# Mutating a minibinder against an IraD/Gp25-like protein

Our target was an IraD/Gp25-like domain-containing protein.

Target sequence: MIGMDRRTGQPLSGLAHLKQSIEDILSTPLGSRRMRPEYGSRLRRMVDLPLTEGWKSAVQAEVAYALGRWEPRIRLQSVKVVAVLGGSVTLLLRGIYQNNDVQLEVQP

Starting binder: MSVKETLKEFKKEFEELAEQYKEEKKKYGEDFDNGANIDLGYFENLGKFLESLDDFLYDNGLEEYIDEVYVNAMPKGRLKLLDKIIEEQ

Every structure and binding outcome here came from computational prediction, and none was measured.

## Step 1: G47L

Here's what G47L did to this binder: it sharply lowered predicted affinity. G47, in the binder's third helix, had just grazed target A61 and Y65, and with leucine there, no reliable bound arrangement emerged. Glycine has no side chain, so it probably allowed a close approach that leucine obstructed. Glycine stayed.

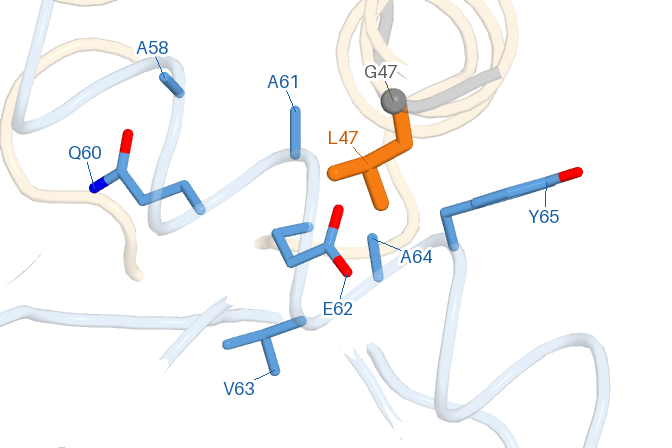
G47L overlaid on the earlier pose near target A61 and Y65, with the old residue gray, the new one orange and target residues blue. The close-ups each come from a single predicted structure, whose polar contacts are dashed; the text counts only contacts that most of the models share.

## Step 2: D54E

Predicted binding after D54E was about the same. At this third-helix position, either acid lay against target R42 and formed salt bridges with R42 and R45, suggesting that the site tolerated extra length when the charge was preserved. Elsewhere, binder I38 gained packing contacts while binder L40 lost them. The mutation was not kept.

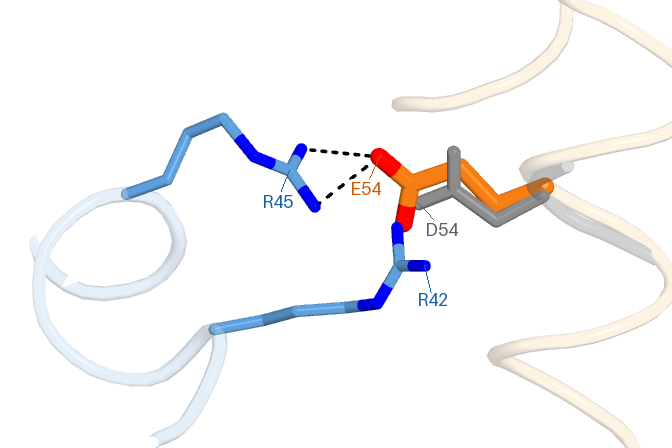
D54E beside target R42 and R45.

## Step 3: K48V, D55Y and V71A

Owing to K48V, D55Y and V71A, the modelled complex weakened greatly. In the binder's third helix, K48 had rested on target Y65 and D55 had paired with target R42. In its fourth, V71 had met target L49 and P50. The variant could not be placed with confidence, and we can't single out a culprit. All three mutations were dropped.

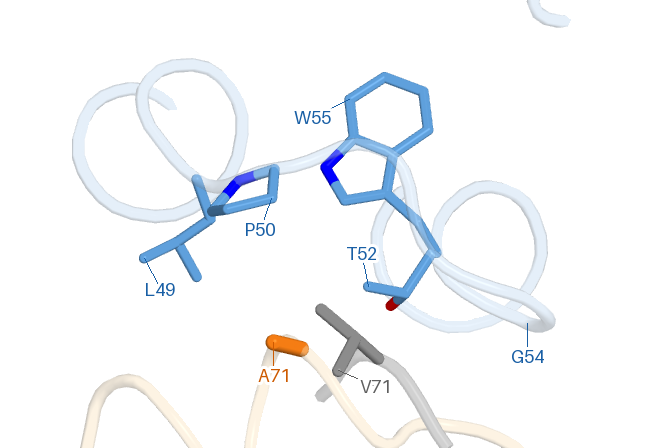
V71A near target L49, P50 and T52.

## Step 4: V71T

As far as binding the target went, V71T was predicted to be beneficial. Like valine, threonine sat against target L49 and P50 and made a backbone hydrogen bond to target T52. It kept valine's branched shape while adding a hydroxyl, but the unchanged contacts didn't explain the gain. This became the best design so far.

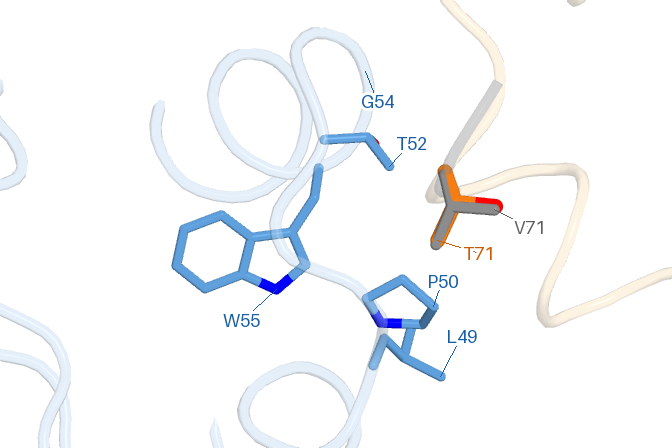
V71T with target L49, P50, T52, G54 and W55.

## Step 5: I38A, L40N and E44Y

The variant with I38A, L40N and E44Y probably bound more strongly, according to the prediction. In the binder's loop before the third helix, A38 kept the backbone hydrogen bond to target Q77 and settled against target L76 and S78. Binder position 40 had no lasting contact before or after. In the third helix, E44 had touched target A64, whereas Y44 reached target Y65 and G68.

Nearby, binder N34 gained a backbone hydrogen bond to target V79 and contact with target K80, while binder D33 gained a backbone hydrogen bond to target Q60. Perhaps the small alanine let the loop lie closer along the target's strand, or tyrosine offered the target's helix a broader surface. Their effects weren't separated, and all three mutations were carried forward.

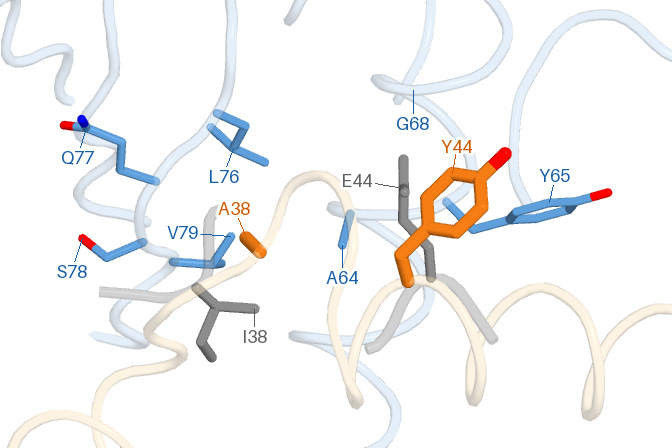
I38A and E44Y among target A64, Y65, G68, L76, Q77 and S78.

## Step 6: A36K, A38W and E51I

Here's what A36K, A38W and E51I did together: they lowered predicted affinity. Binder position 36 remained at the fringe of the interface. Binder W38 lost the backbone bond to target Q77, and binder N34 and D39 lost theirs to target V79 and L76. In the third helix, I51 still packed against the target but gave up glutamate's hydrogen bond to target Y65 and salt bridge to target R69.

The bulky tryptophan may have pried the loop off the strand, though it wasn't tested alone. None of these mutations was kept.

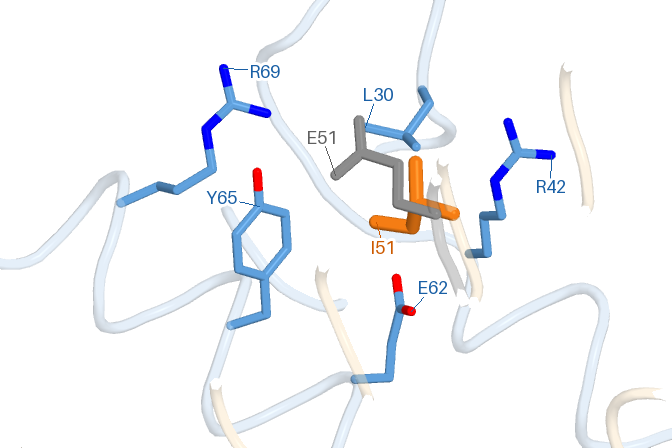
E51I near target L30, R42, Y65 and R69.

## Step 7: T71N

Computed binding after T71N was weaker. Asparagine held the backbone bond to target T52 but no longer leaned on target L49. Binder Y70 and R78 also lost hydrogen bonds to the backbone of target W55 and G54, respectively. Threonine's branch and methyl group plausibly helped seat this region, and T71 stayed.

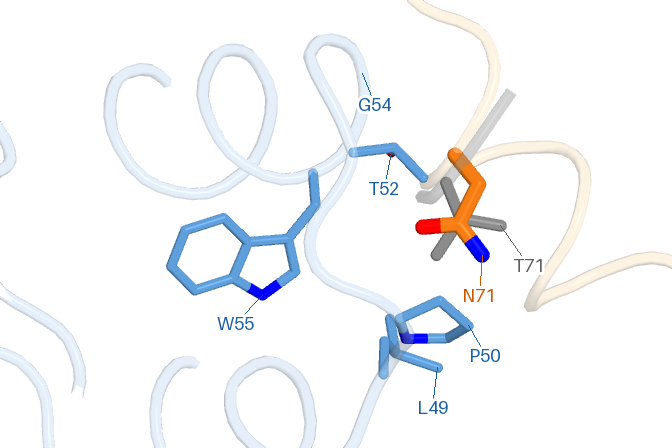
T71N beside target L49, T52, G54 and W55.

## Step 8: A36I

As far as predicted binding went, A36I was roughly neutral. At this loop position, alanine and isoleucine both merely brushed target Q77 and S78, so the added hydrophobic surface apparently found little to cover. Alanine was retained.

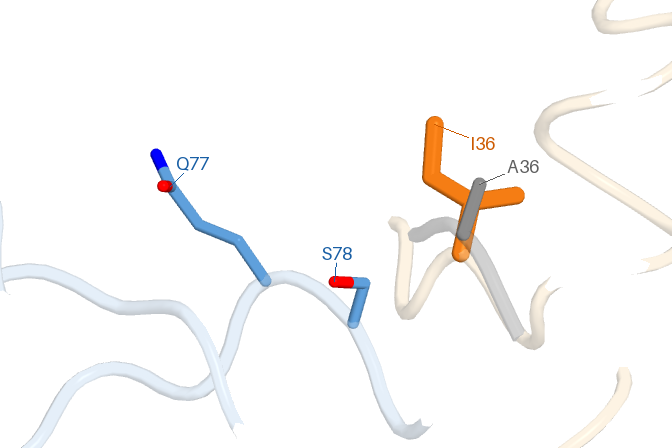
A36I next to target Q77 and S78.

## Step 9: L50M

The L50M variant was predicted to bind about as strongly as the best design so far. Both side chains reached from the third helix to target A58, whose methyl group seemed to accept either hydrophobic partner. Leucine stayed.

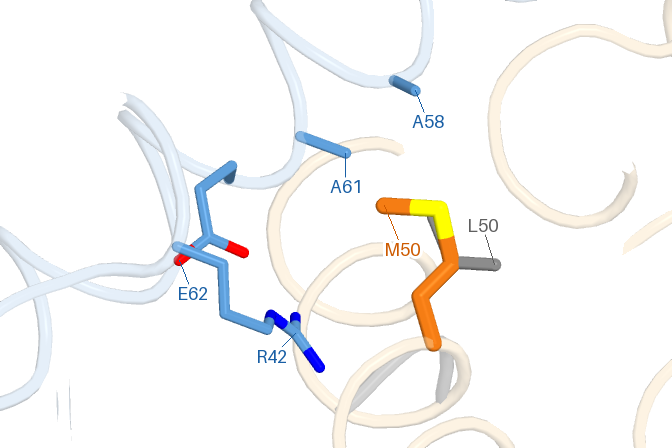
L50M near target A58 and A61.

## Step 10: E51W

Here's what E51W did to this binder: it left predicted affinity essentially unchanged. Tryptophan lost the hydrogen bond to target Y65 and the salt bridge to target R69. In exchange, it spread over target L30, E62, Y65 and R69, with a hydrogen bond to E62 and a backbone hydrogen bond to R42. The new contacts may have offset the losses. The mutation wasn't adopted.

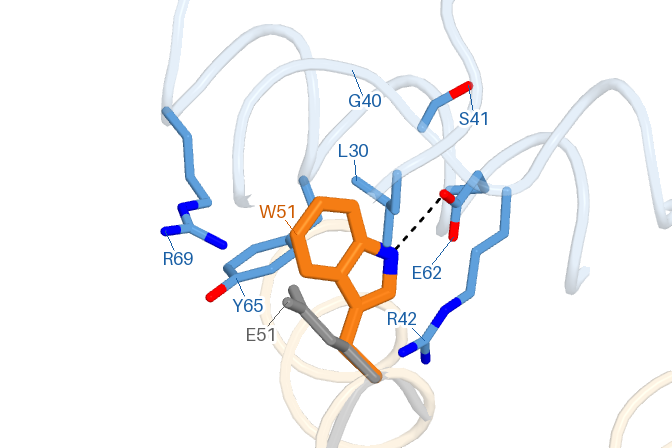
E51W among target L30, R42, E62, Y65 and R69.

## Step 11: D67R

Predicted binding after D67R was much the same. This fourth-helix residue lay against target L49 with either charge, suggesting that charge mattered little there. Binder T71 picked up contact with target P50, while binder E51 lost its hydrogen bond to target Y65 and binder Y70 lost contact with target A58. Aspartate was retained.

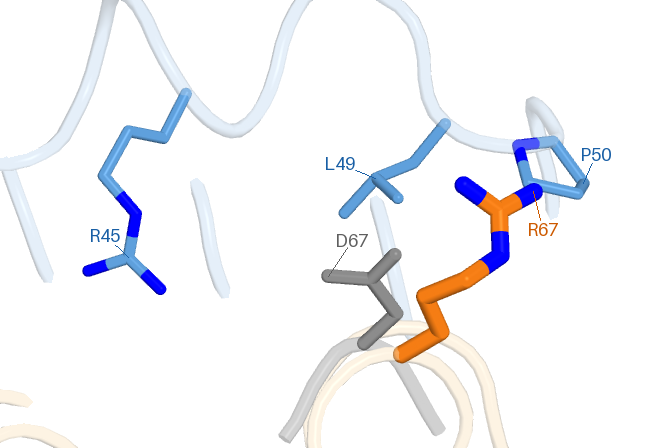
D67R beside target R45, L49 and P50.

## Step 12: L50M and E51D

With L50M and E51D, the modelled complex held together about as before. Methionine again met target A58. The shorter acid at binder position 51 switched its salt bridge from target R69 to R42, and still touched target Y65 but without the hydrogen bond. Binder R78 gained a hydrogen bond to target S57. It looked like an even trade, and neither mutation was kept.

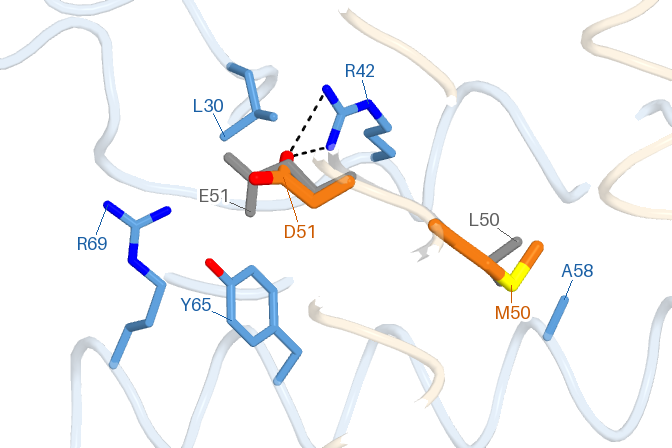
L50M and E51D with target R42, A58, Y65 and R69.

## Step 13: I66Q

As far as binding the target went, I66Q was computed to be about neutral. Both residues only skimmed target R45 from the fourth helix, which probably explained why added polarity made little difference. The best design so far was unchanged.

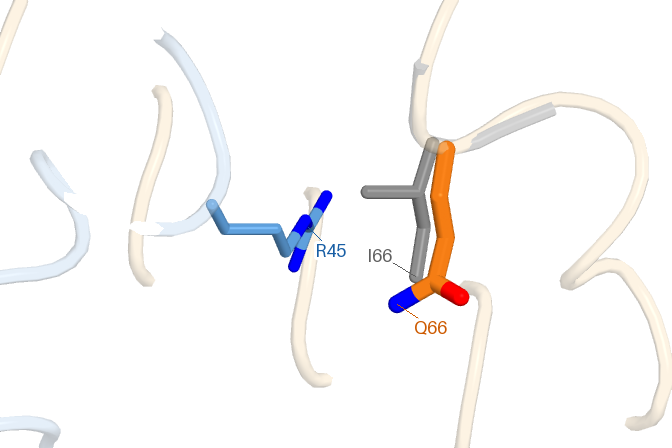
I66Q near target R45.

## Step 14: G47Y and K48F

The variant with G47Y and K48F was predicted to bind far less strongly. Binder G47 had been close to target A61 and Y65, with binder K48 lying on Y65. With aromatic rings at both positions, no trustworthy placement was found. Crowding at 47 would fit step 1, although K48F could have contributed. Both were discarded.

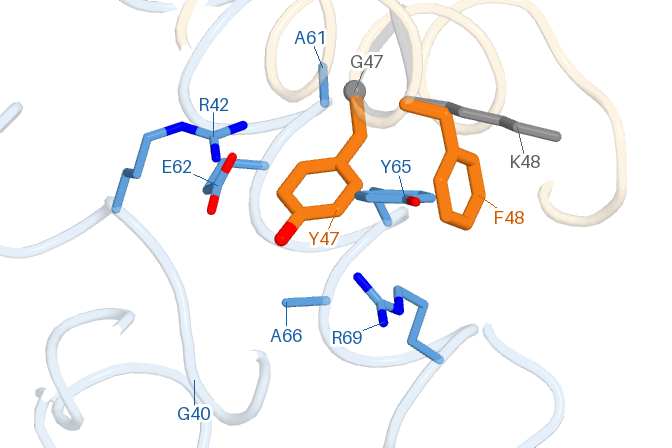
G47Y and K48F overlaid on the earlier pose near target A61, E62, Y65 and R69.

## Step 15: D39S and E51D

Here's what D39S and E51D did together: they raised predicted affinity. In the binder's loop, S39 gave up a salt bridge to target R75 but stayed against R75 and L76. It kept its backbone pairing with target L76 and added a hydrogen bond to that residue's backbone, something serine's short hydroxyl side chain is well suited to.

Binder D51 again traded target R69 for R42, this time keeping the hydrogen bond to target Y65. Step 12 hinted that E51D alone might not be enough, but D39S was never isolated. Both joined the best design so far.

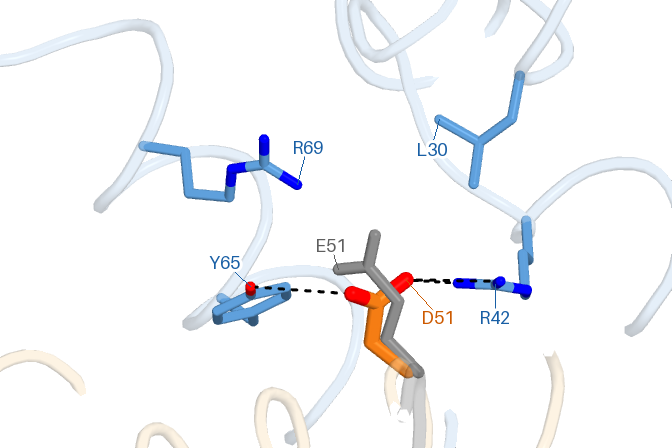
E51D beside target R42, Y65 and R69.

## Step 16: K27E and T71E

Predicted binding after K27E and T71E was weaker. Position 27, in the binder's first helix, made no persistent target contact in either form. Binder E71 kept the backbone bond to target T52 but touched target P50 instead of L49, and binder R78 lost its hydrogen bond to target G54. The echo of step 7 pointed toward position 71, without clearing K27E. Neither was kept.

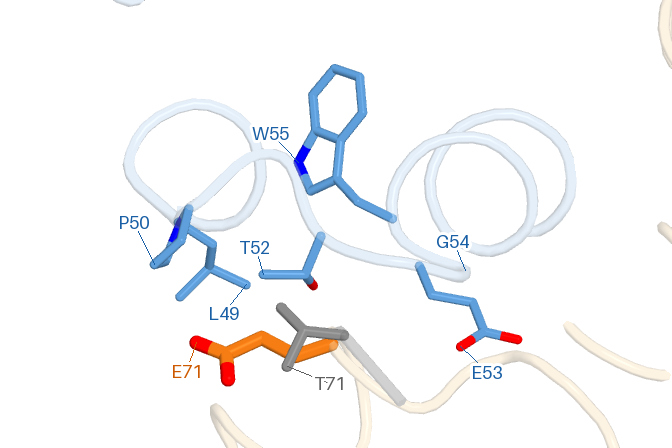
T71E near target L49, P50, T52 and G54.

## Step 17: N37R and A38L

Owing to N37R and A38L, the modelled complex weakened. In the binder's loop, R37 preserved its backbone bond to target Q77, but L38 lost its own, along with its packing on target L76. Binder N34 and S39 also stopped packing against target K80 and L76, respectively. As in step 6, bulk at 38 may have unsettled the loop, though arginine could have shared the blame. Both were dropped.

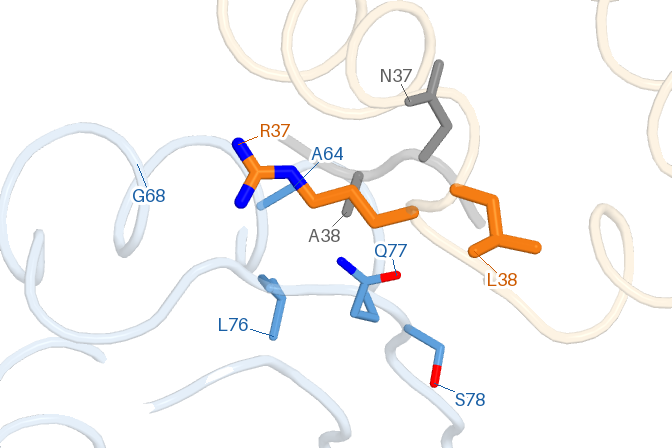
N37R and A38L near target L76, Q77 and S78, with the old binder overlaid on the new pose.

## Step 18: A36N and G47F

As far as predicted binding went, A36N with G47F was severely detrimental. Binder A36 had lightly touched target Q77 and S78, as binder G47 had target A61 and Y65, and the variant yielded no dependable complex. Position 36 had tolerated isoleucine, while every variant enlarged at 47 had fared badly, so phenylalanine was the likelier cause. Neither was kept.

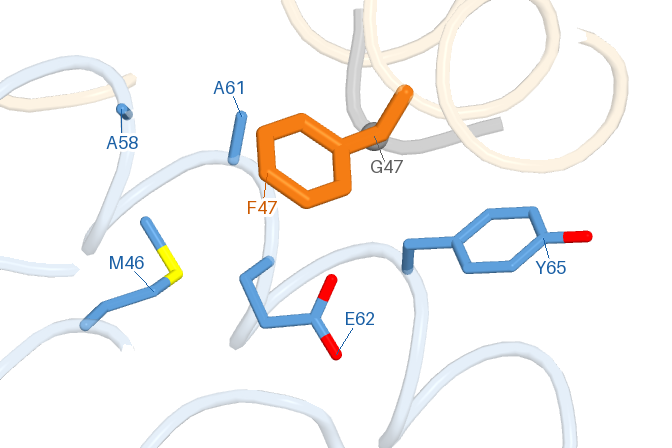
G47F among target M46, A58, A61, E62 and Y65.

## What this target wanted

The best design overall came from step 15. It carried I38A, D39S, L40N, E44Y, E51D and V71T, and its predicted binding was far better than the starting binder's.

Final binder: MSVKETLKEFKKEFEELAEQYKEEKKKYGEDFDNGANASNGYFYNLGKFLDSLDDFLYDNGLEEYIDEVYTNAMPKGRLKLLDKIIEEQ

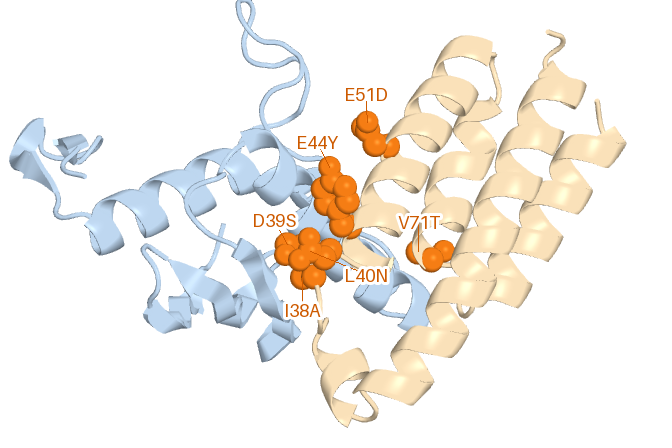
The final complex, with the target pale blue, the binder pale orange and side chains that differ from the start as orange spheres.

So what did the predictions favor? Along the target's strand from R75 to K80, they favored backbone pairing through binder N34, N37, A38 and S39. Small side chains at 38 and 39 accompanied the gains, though always alongside other mutations.

Against the target's helix, they favored glycine at binder position 47, with F43, Y44, L46, K48 and L50 supplying nonpolar surface around target A58, A61, A64 and Y65. The binder's acids D51, D54 and D55 met target R42, with D54 also reaching target R45. Position 54 accepted glutamate, and 51 even accepted tryptophan.

Around target L49 to W55, they favored a small, branched residue at binder position 71, with threonine the best of those tried. Beside it, the binder's aromatic Y70 covered target M46, L49 and A58, and binder R78 bonded to the backbone of target G54.

Binder positions 36, 66 and 67 tolerated the single mutations tried. The predictions argued against replacing G47, against asparagine at 71 and, less directly, against glutamate at 71 or bulk at 38.